The target was a helix-turn-helix protein from Betaproteobacteria, or possibly one domain of it. The site covered a lysine- and arginine-rich N-terminal helix, the loop and helix after it, and the end of a later helix with its adjoining loop.

Target sequence: MTPLRIARKQKNLTQKALAQVVGVSQAHISMVESGSERASAQLAEKLVEVIGRKLITEEQVLYPERYQND

Starting antibody Fv: VH: EVQLVESGGGLVQPGGSLRLSCAASGFTFSDYDMNWVRQAPGKGLEWVSYIQDSGLLIYYADSVKGRFTISRDNAKNSLYLQMNSLRAEDTAVYYCARFQPVSVGGTKYSVMAYWGQGTLVTVSS VL: DIVMTQSPLSLPVTPGEPASISCRSSQSLLESDGDNMLDWYLQKPGQSPQLLIYLASNRASGVPDRFSGSGSGTDFTLKISRVEAEDVGVYYCMQNYELYTFGQGTRLEIK

The predicted pose of the binder on its target:
Amino acid sequence: MTPLRIARKQKNLTQKALAQVVGVSQAHISMVESGSERASAQLAEKLVEVIGRKLITEEQVLYPERYQND
Amino acid sequence: EVQLVESGGGLVQPGGSLRLSCAASGFTFSDYDMNWVRQAPGKGLEWVSYIQDSGLLIYYADSVKGRFTISRDNAKNSLYLQMNSLRAEDTAVYYCARFQPVSVGGTKYSVMAYWGQGTLVTVSS
Amino acid sequence: DIVMTQSPLSLPVTPGEPASISCRSSQSLLESDGDNMLDWYLQKPGQSPQLLIYLASNRASGVPDRFSGSGSGTDFTLKISRVEAEDVGVYYCMQNYELYTFGQGTRLEIK
């Protein structure tokens, strides 16, 4: 579980709904969540704004591999 | 103890306005997303509006868009619903409900686990 | 918009017997990572709603194990294995896939 996926699910957002709000494809959210692609700095900032800094940081979006043991 | 207490209900004429409040206590209000849910007399539940803990994301049911405004004041532990252009079909008991995170297989999901007692709004000539 | 349809709308039950309530959605509630975005609520007479089941099959804290939820996609079921007098009330399913929509409710009564 990446930090982004945990935070998204706590907000009751589907990948599709989150993608719509931040203006990317659902497939792109899926790949960022799985670690298959790295989010841009712009996307990470938008994701943190939408989900909330209490649940996720830009570092957690950009570098999920640093948090996988949790 | 988590408490949610709605107030501000009453009798109002069609086209009128009313402001509901929900006073929260027993928890850190600013950490939780909130909802308004209503129930017309003898009828089922209808979700009305949602506001994120930060206030950034706000959603409305189609039946109330453009007429109702949800807001919160985290410093006062209060949730509000400003209702304008009221119609007879808005007659209902209005509940505030708090989302509660629950753990599911190493992730989380939010559920409406805490509800107030409701406040009655009657829209009638 | 997702439409939630419950059946039956009224369910008289003899105490000690099982009860089953159906909930159908107009579109799949199965989220891309495998969760069914459906919750069940009970409203007892004169009370506010209370959560029973979340994500189709998980019992909320304090809910007796005689309550169980099942189903996936568009078809969901709430079962009470042995109805007790305290189970009287109106049962609502609610989708959480796209905003929030309640079913019309199923009134469970003791006959």
């Amino acid at each position: 579980m990446t930090p982004l996926r945990i935070a998204r699910k706590q907000k009751n957002l589907t990948q599709k709904a989150l993608a719509q709000v931040v203006g990317v494809s659902q497939a792109h959210i899926s790949m960022v969540e799985s670690g298959s692609e790295r989010a841009s700095a712009q996307l990470a900032e938008k994701l943190v704004e939408v989900i909330g800094r209490k649940l996720i940081t830009e570092e957690q979006v950009l570098y999920p591999e640093r948090y996988q043991n949790d | 103890e988590v408490q949610l207490v709605e107030s501000g209900g009453g009798l109002v004429q069609p086209g009128g306005s009313l402001r509901l409040s929900c006073a929260a206590s027993g928890f850190t209000f600013s950490d939780y997303d909130m909802n308004w849910v209503r129930q017309a007399p003898g009828k089922g539940l209808e979700w009305v509006s949602y506001i994120q803990d930060s206030g950034l994301l706000i959603y409305y049911a189609d039946s109330v868009k453009g007429r109702f405004t949800i807001s919160r004041d985290n410093a006062k532990n209060s949730l509000y619903l400003q209702m304008n252009s009221l119609r007879a079909e808005d007659t209902a008991v209005y509940y505030c409900a708090r989302f509660q995170p629950v753990s599911v297989g190493g992730t989380k999901y939010s559920v409406m686990a805490y509800w107030g007692q409701g406040t009655l709004v009657t829209v009638s000539s | 918009d997702i439409v939630m349809t419950q059946s039956p709308l009224s369910l008289p039950v003899t105490p000690g017997e099982p009860a089953s309530i159906s909930c159908r959605s107009s579109q799949s509630l199965l989220e891309s990572d495998g969760d069914n975005m459906l919750d069940w609520y009970l409203q007892k007479p004169g009370q506010s709603p209370q959560l029973l089941i979340y994500l189709a099959s998980n019992r909320a804290s304090g809910v007796p194990d005689r309550f169980s939820g099942s189903g996936s996609g568009t078809d969901f079921t709430l079962k009470i294995s042995r109805v007790e007098a305290e189970d009287v009330g109106v049962y609502y399913c609610m989708q959480n896939y796209e905003l929030y929509t309640f079913g019309q409710g199923t009134r469970l009564e003791i006959k």

All structures and effects on binding were a computational model's plausible guesses, not measurements. Binder residues carry H: (heavy) or L: (light) and are numbered sequentially along each chain; unprefixed residues belong to the target. The baseline means the best design at the time.

## Trial 1

H:D33W/H:S110R/L:E31L scored far below the starting design. H:Asp33 and L:Glu31 had formed salt bridges with Lys11 and Arg8, while H:Ser110 had hydrogen-bonded to Gln10 and Asn12. The variant could not be placed reliably, but removing acids and adding arginine probably suited this basic surface poorly.

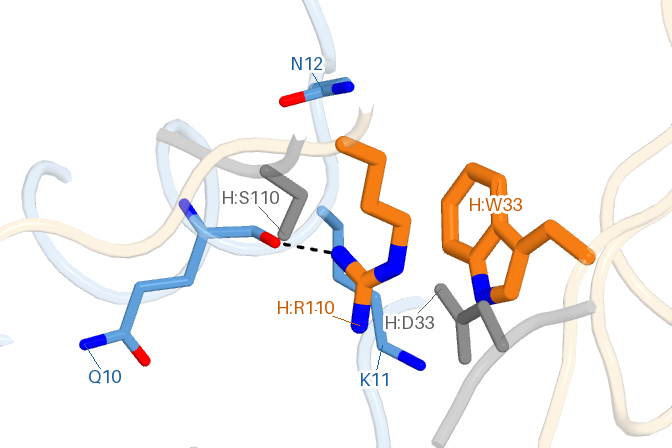
H:S110R and H:D33W near Gln10, Lys11 and Asn12, with old side chains gray, new ones orange and target residues blue. These views use one predicted model apiece and draw its polar contacts as dashes; the text goes by what most predictions agree on, which may be fewer bonds.

## Trial 2

H:S110T was predicted to be damaging. Threonine kept serine's hydrogen bonds, and H:Lys108 gained a backbone bond to Gln10, but H:Pro101 lost its packing there. The extra methyl group may have crowded CDR-H3.

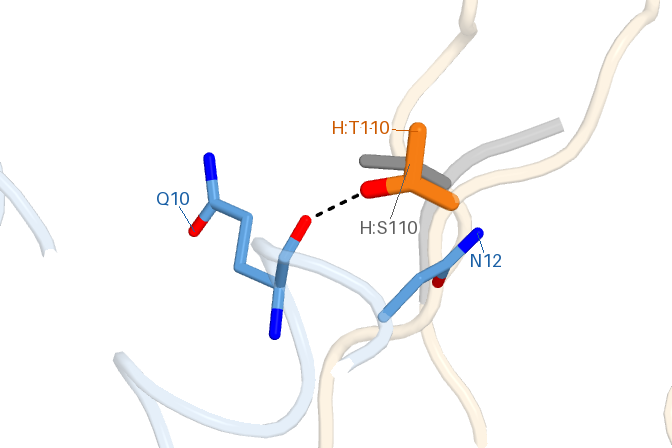
H:S110T beside Gln10 and Asn12.

## Trial 3

H:D53Y/H:Y59F/L:S32I scored far below the baseline. H:Tyr53 traded the Lys11 salt bridge for packing and backbone hydrogen bonds along Gly52–Lys54, H:Phe59 settled against Leu13 and Val21, and L:Ile32 lost serine's bond to Gln15. Packing on Glu49, Gln10 and Asn12 was lost elsewhere, perhaps outweighing the gains.

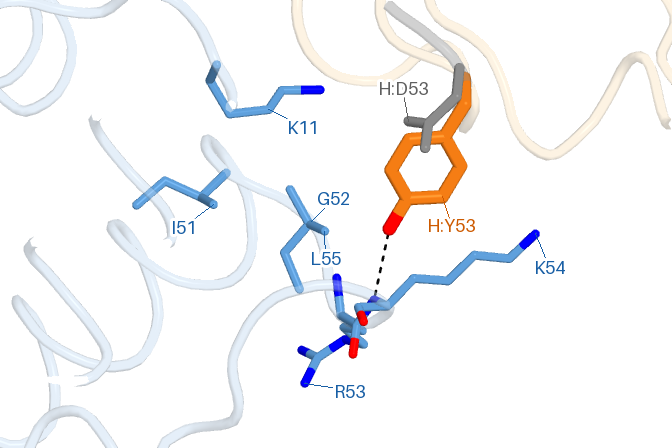
H:D53Y with Lys11 and Ile51–Leu55.

## Trial 4

H:Y59V/L:D33Q/L:N96E was predicted to be severely damaging, and no dependable complex emerged. L:Asp33 had paired with Arg5, Arg8 and Lys9, so neutralizing it was a plausible cause, although the changes near Val21 and Asn12 could have contributed.

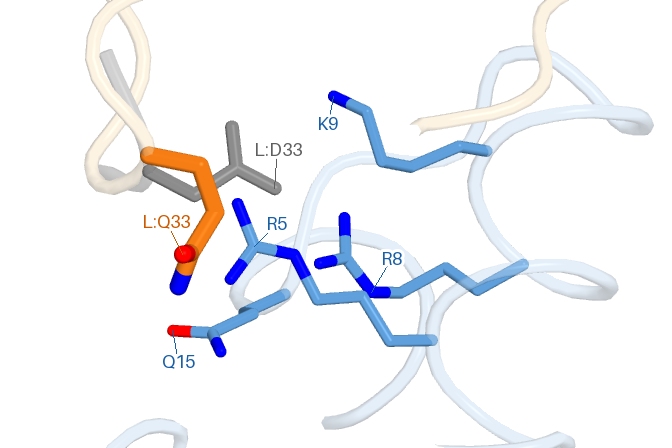
L:D33Q overlaid on the earlier pose, near Arg5, Arg8 and Lys9.

## Trial 5

With H:Y50I/H:Y59V/H:F99W, the design scored far below the baseline and its placement became uncertain. The original aromatics had at most grazed Val21 and Asn12, so direct contacts did not explain the drop.

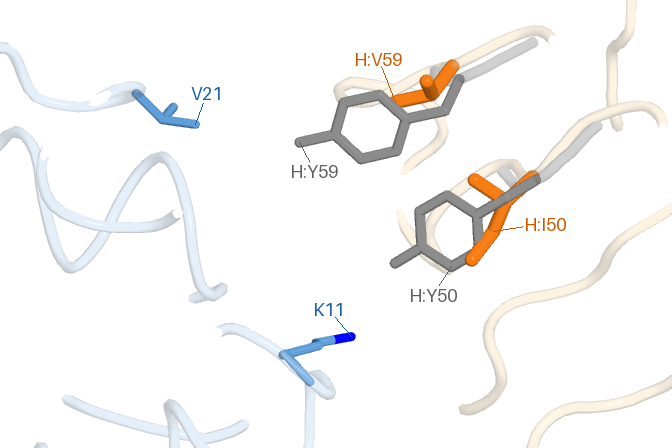
H:Y59V and H:Y50I overlaid on the earlier pose, with Lys11 and Val21.

## Trial 6

H:L56I/H:Y59F/L:E31D was predicted to be advantageous and became the baseline. H:Ile56 still rested on Glu49, and H:Phe59 packed against Leu13 and Val21, where tyrosine had only brushed Val21. The shorter L:Asp31 left Arg8, Thr14 and Gln15 to pair with Lys9, while H:Asp53 lost its Lys11 bridge. Better hydrophobic packing may have helped, but no mutation was isolated.

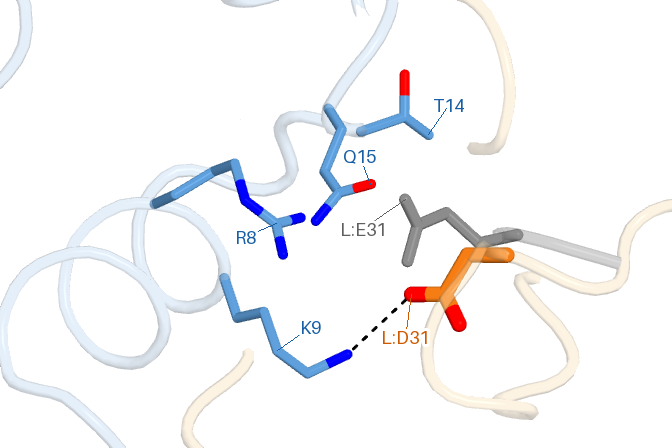
L:E31D among Arg8, Lys9, Thr14 and Gln15.

## Trial 7

H:Q52S/H:F59Y/H:T107V scored about level with the baseline and was not kept. H:Ser52 gave up hydrogen bonds to the Val50 and Ile51 backbone, H:Tyr59 held Leu13 but not Val21, and H:Val107 packed as threonine had. The restored bridge from H:Asp53 to Lys11 may have offset the losses.

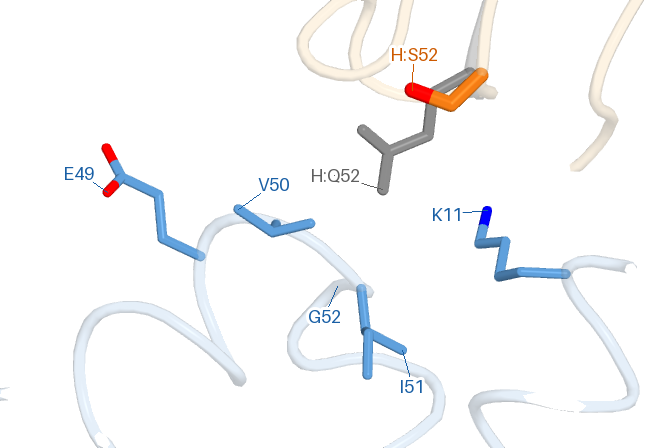
H:Q52S near Lys11, Val50 and Ile51.

## Trial 8

H:T107I scored below the baseline. Isoleucine retained Lys9 but lost Met1, while H:Lys108 came off Ile6 and H:Tyr109 shifted from Asn12 to Lys9. The larger side chain apparently disturbed the loop's fit.

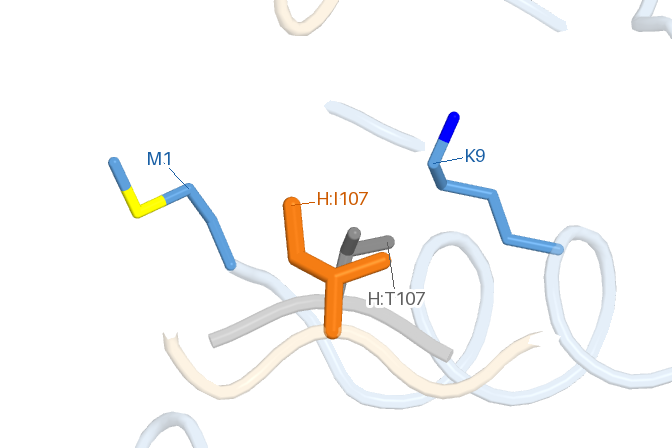
H:T107I beside Met1 and Lys9.

## Trial 9

H:I56V/L:D31P/L:D33E was predicted to be strongly damaging. H:Val56 stayed on Glu49, but L:Pro31 lost the Lys9 salt bridge, and L:Glu33 remained charge-paired with Arg5 alone. CDR-H3 also lost packing. Proline's rigidity and glutamate's extra length may have misaligned the acidic CDR-L1.

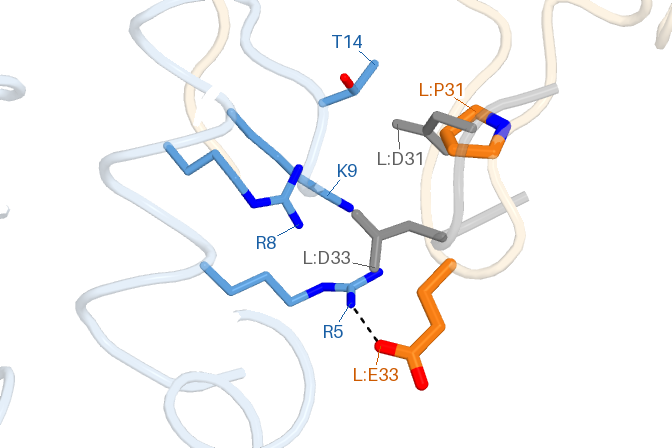
L:D33E and L:D31P near Arg5, Arg8 and Lys9.

## Trial 10

H:D33G/L:S32L/L:Y97F scored far below the baseline, with no trustworthy binding geometry. The replaced residues had supplied a salt bridge to Lys11, a hydrogen bond to Gln15 and packing on Thr14, respectively. Losing the acid was a reasonable suspect.

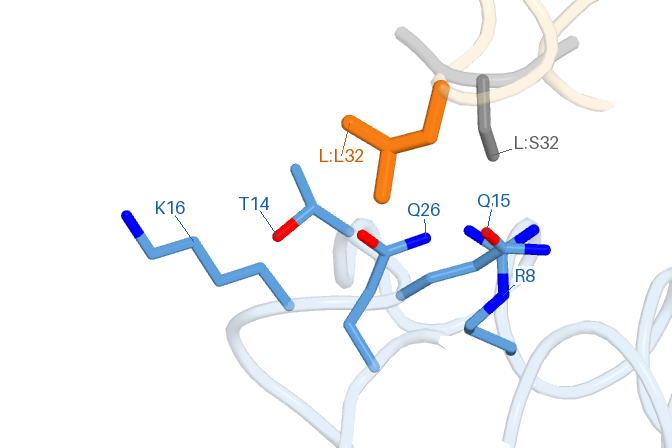
L:S32L near Arg8, Thr14 and Gln15.

## Trial 11

H:F99M/H:S110Y/L:Y100D was predicted to be highly damaging and left the complex unresolved. All the original residues had met Asn12, with H:Ser110 and L:Tyr100 hydrogen-bonding to it. Tyrosine was probably too bulky for the serine's place, and aspartate may have been too short to replace L:Tyr100.

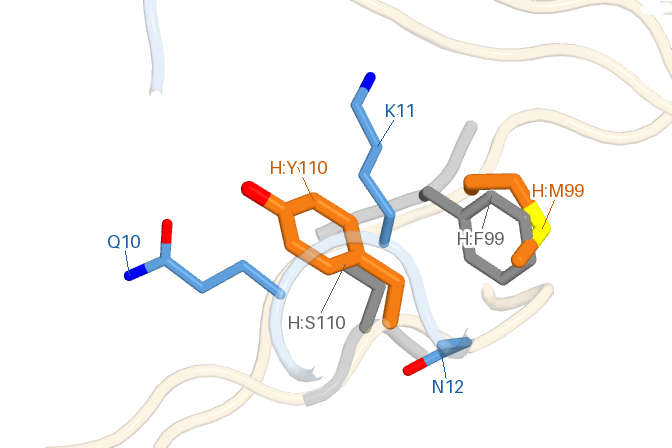
H:S110Y and H:F99M around Gln10–Asn12.

## Trial 12

H:F99I scored below the baseline. Its faint contact with Asn12 vanished, H:Thr107 left Lys9, and L:Asp33 lost its Arg8 bridge and Arg5 packing. These wider losses suggested that phenylalanine helped support the binding loops.

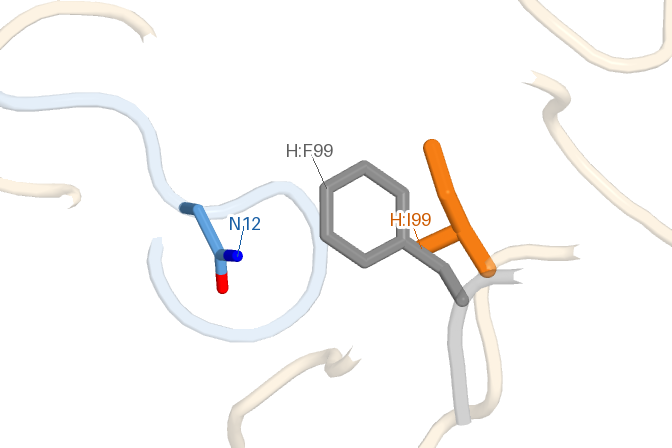
H:F99I beside Asn12.

## Trial 13

H:D53Y/H:Y109W/L:S32I scored above the baseline and replaced it. Where aspartate had only skimmed the target, H:Tyr53 lay against Gly52 and Lys54 and hydrogen-bonded to the Arg53 and Lys54 backbone. H:Trp109 reached Lys9 as well as Asn12, and L:Ile32 swapped a Gln15 hydrogen bond for packing, though L:Asp33 lost its Arg8 bridge.

H:D53Y and L:S32I had also appeared in trial 3. The opposite outcome could have reflected the tryptophan or the newer baseline, in which H:Asp53 had no salt bridge left to lose.

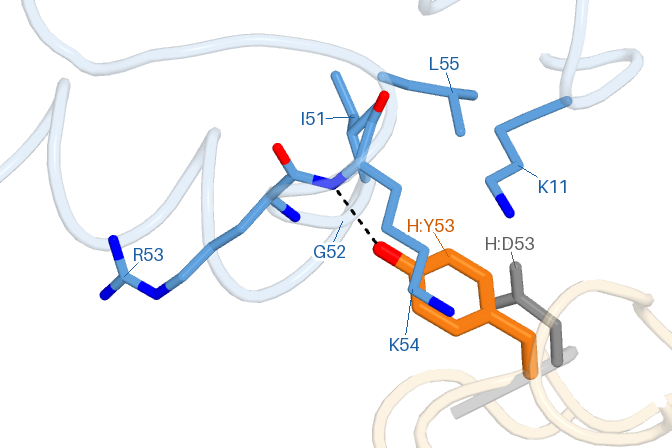
H:D53Y with Lys11 and Ile51–Leu55.

## Trial 14

H:S110V was predicted to be severely damaging, and the variant had no settled position. Valine lacked the hydroxyl that had bonded to the Gln10 backbone. Alongside threonine's milder loss, this suggested that both the hydroxyl and small size mattered.

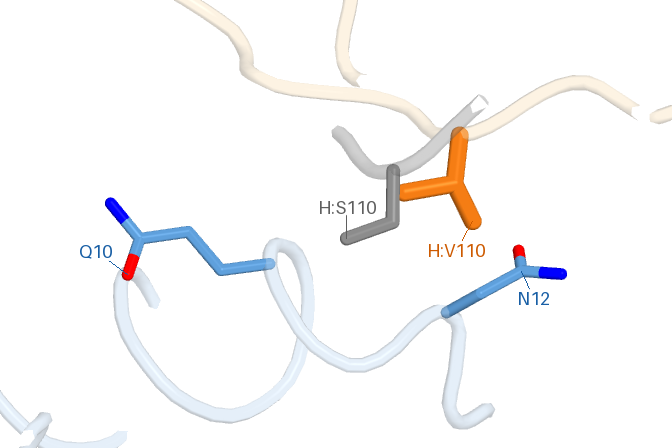
H:S110V beside Gln10 and Asn12.

## Trial 15

H:L57T/L:D31F/L:I32A scored far below the baseline. H:Leu57 had covered Val21 and Val50, L:Asp31 had paired with Lys9, and L:Ile32 had leaned on Gln15. New contacts could not be assigned, but losing hydrophobic cover and charge together was probably costly.

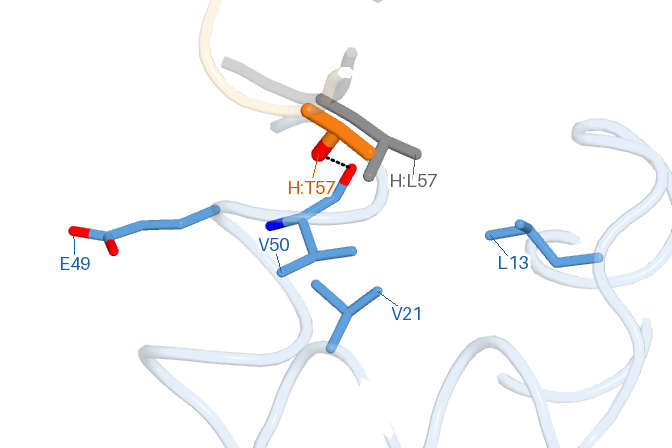
H:L57T among Leu13, Val21, Glu49 and Val50.

## Trial 16

H:Q52R/L:N96D/L:Y100T was predicted to be very damaging and gave no reliable arrangement. H:Gln52 had bonded to the Val50 and Ile51 backbone, and the light-chain residues had met Asn12. Arginine may have been repelled by Lys11, while threonine probably could not match tyrosine's reach.

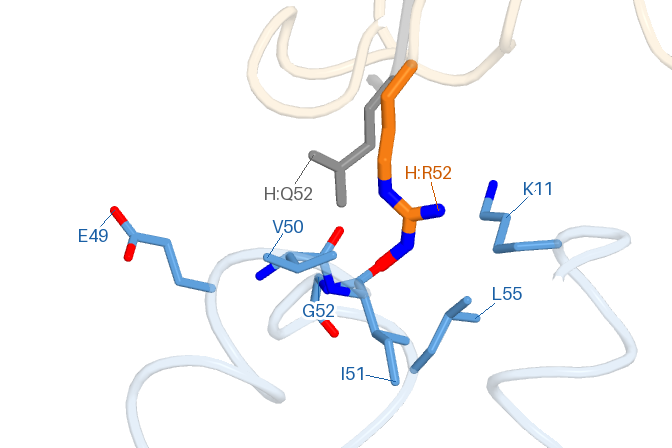
H:Q52R near Lys11, Val50 and Ile51.

## Trial 17

H:Y53Q scored below the baseline. Glutamine hydrogen-bonded to Lys11 but abandoned Gly52–Lys54, and neighbouring bonds to Lys54 and Ile51 were lost too. This single change supported a role for tyrosine's ring and hydroxyl in holding that loop.

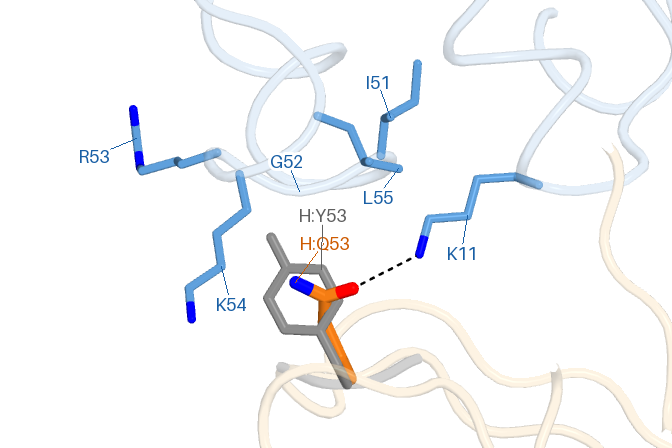
H:Y53Q with Lys11 and Ile51–Leu55.

## Trial 18

H:Q52S alone was predicted to be advantageous and was kept. Serine gave up the bonds to Val50 and Ile51 and only grazed Lys11, so contacts did not explain the gain. It may have left more room for H:Tyr53, which was absent in trial 7, where the same mutation was merely tolerated alongside others.

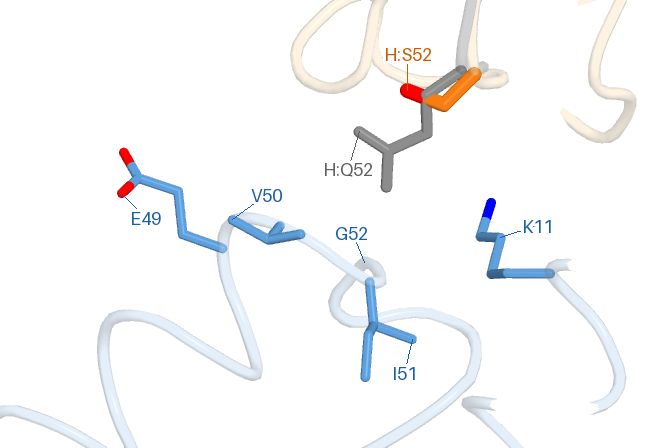
H:Q52S near Lys11 and Glu49–Gly52.

## The resulting design

The best design combined H:Q52S/H:D53Y/H:L56I/H:Y59F/H:Y109W/L:E31D/L:S32I, from trials 6, 13 and 18, and scored far above the start with a confidently predicted interface.

Final sequence: VH: EVQLVESGGGLVQPGGSLRLSCAASGFTFSDYDMNWVRQAPGKGLEWVSYISYSGILIFYADSVKGRFTISRDNAKNSLYLQMNSLRAEDTAVYYCARFQPVSVGGTKWSVMAYWGQGTLVTVSS VL: DIVMTQSPLSLPVTPGEPASISCRSSQSLLDIDGDNMLDWYLQKPGQSPQLLIYLASNRASGVPDRFSGSGSGTDFTLKISRVEAEDVGVYYCMQNYELYTFGQGTRLEIK

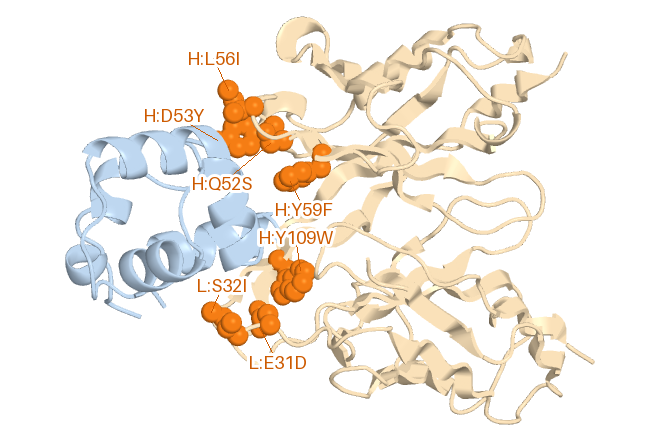
The final complex, with the target pale blue, the binder pale orange and side chains changed from the start as orange spheres.

## What the predictions favored

The predictions favored short acids facing the target's basic residues: L:Asp31, L:Asp33 and L:Asp35 around Arg5 and Lys9, H:Asp33 at Lys11, and H:Asp31 at Lys54. At Gln10 and Asn12, the clearest preference was for the small hydroxyl side chain of H:Ser110, with H:Thr107 and H:Phe99 nearby each outscoring isoleucine. H:Trp109 and L:Tyr100 also met Asn12, though neither was tested alone.

Hydrophobic H:Leu57 and H:Phe59 covered the Leu13, Val21 and Val50 patch. In the later background, the Gly52–Lys54 loop was best served by aromatic H:Tyr53 beside a small H:Ser52.

The predictions argued against branched or bulky replacements for H:Ser110 and against treating aromatics with few contacts as expendable. Removing paired acids or adding arginine near the basic surface also fared badly, although that evidence came only from combined mutations.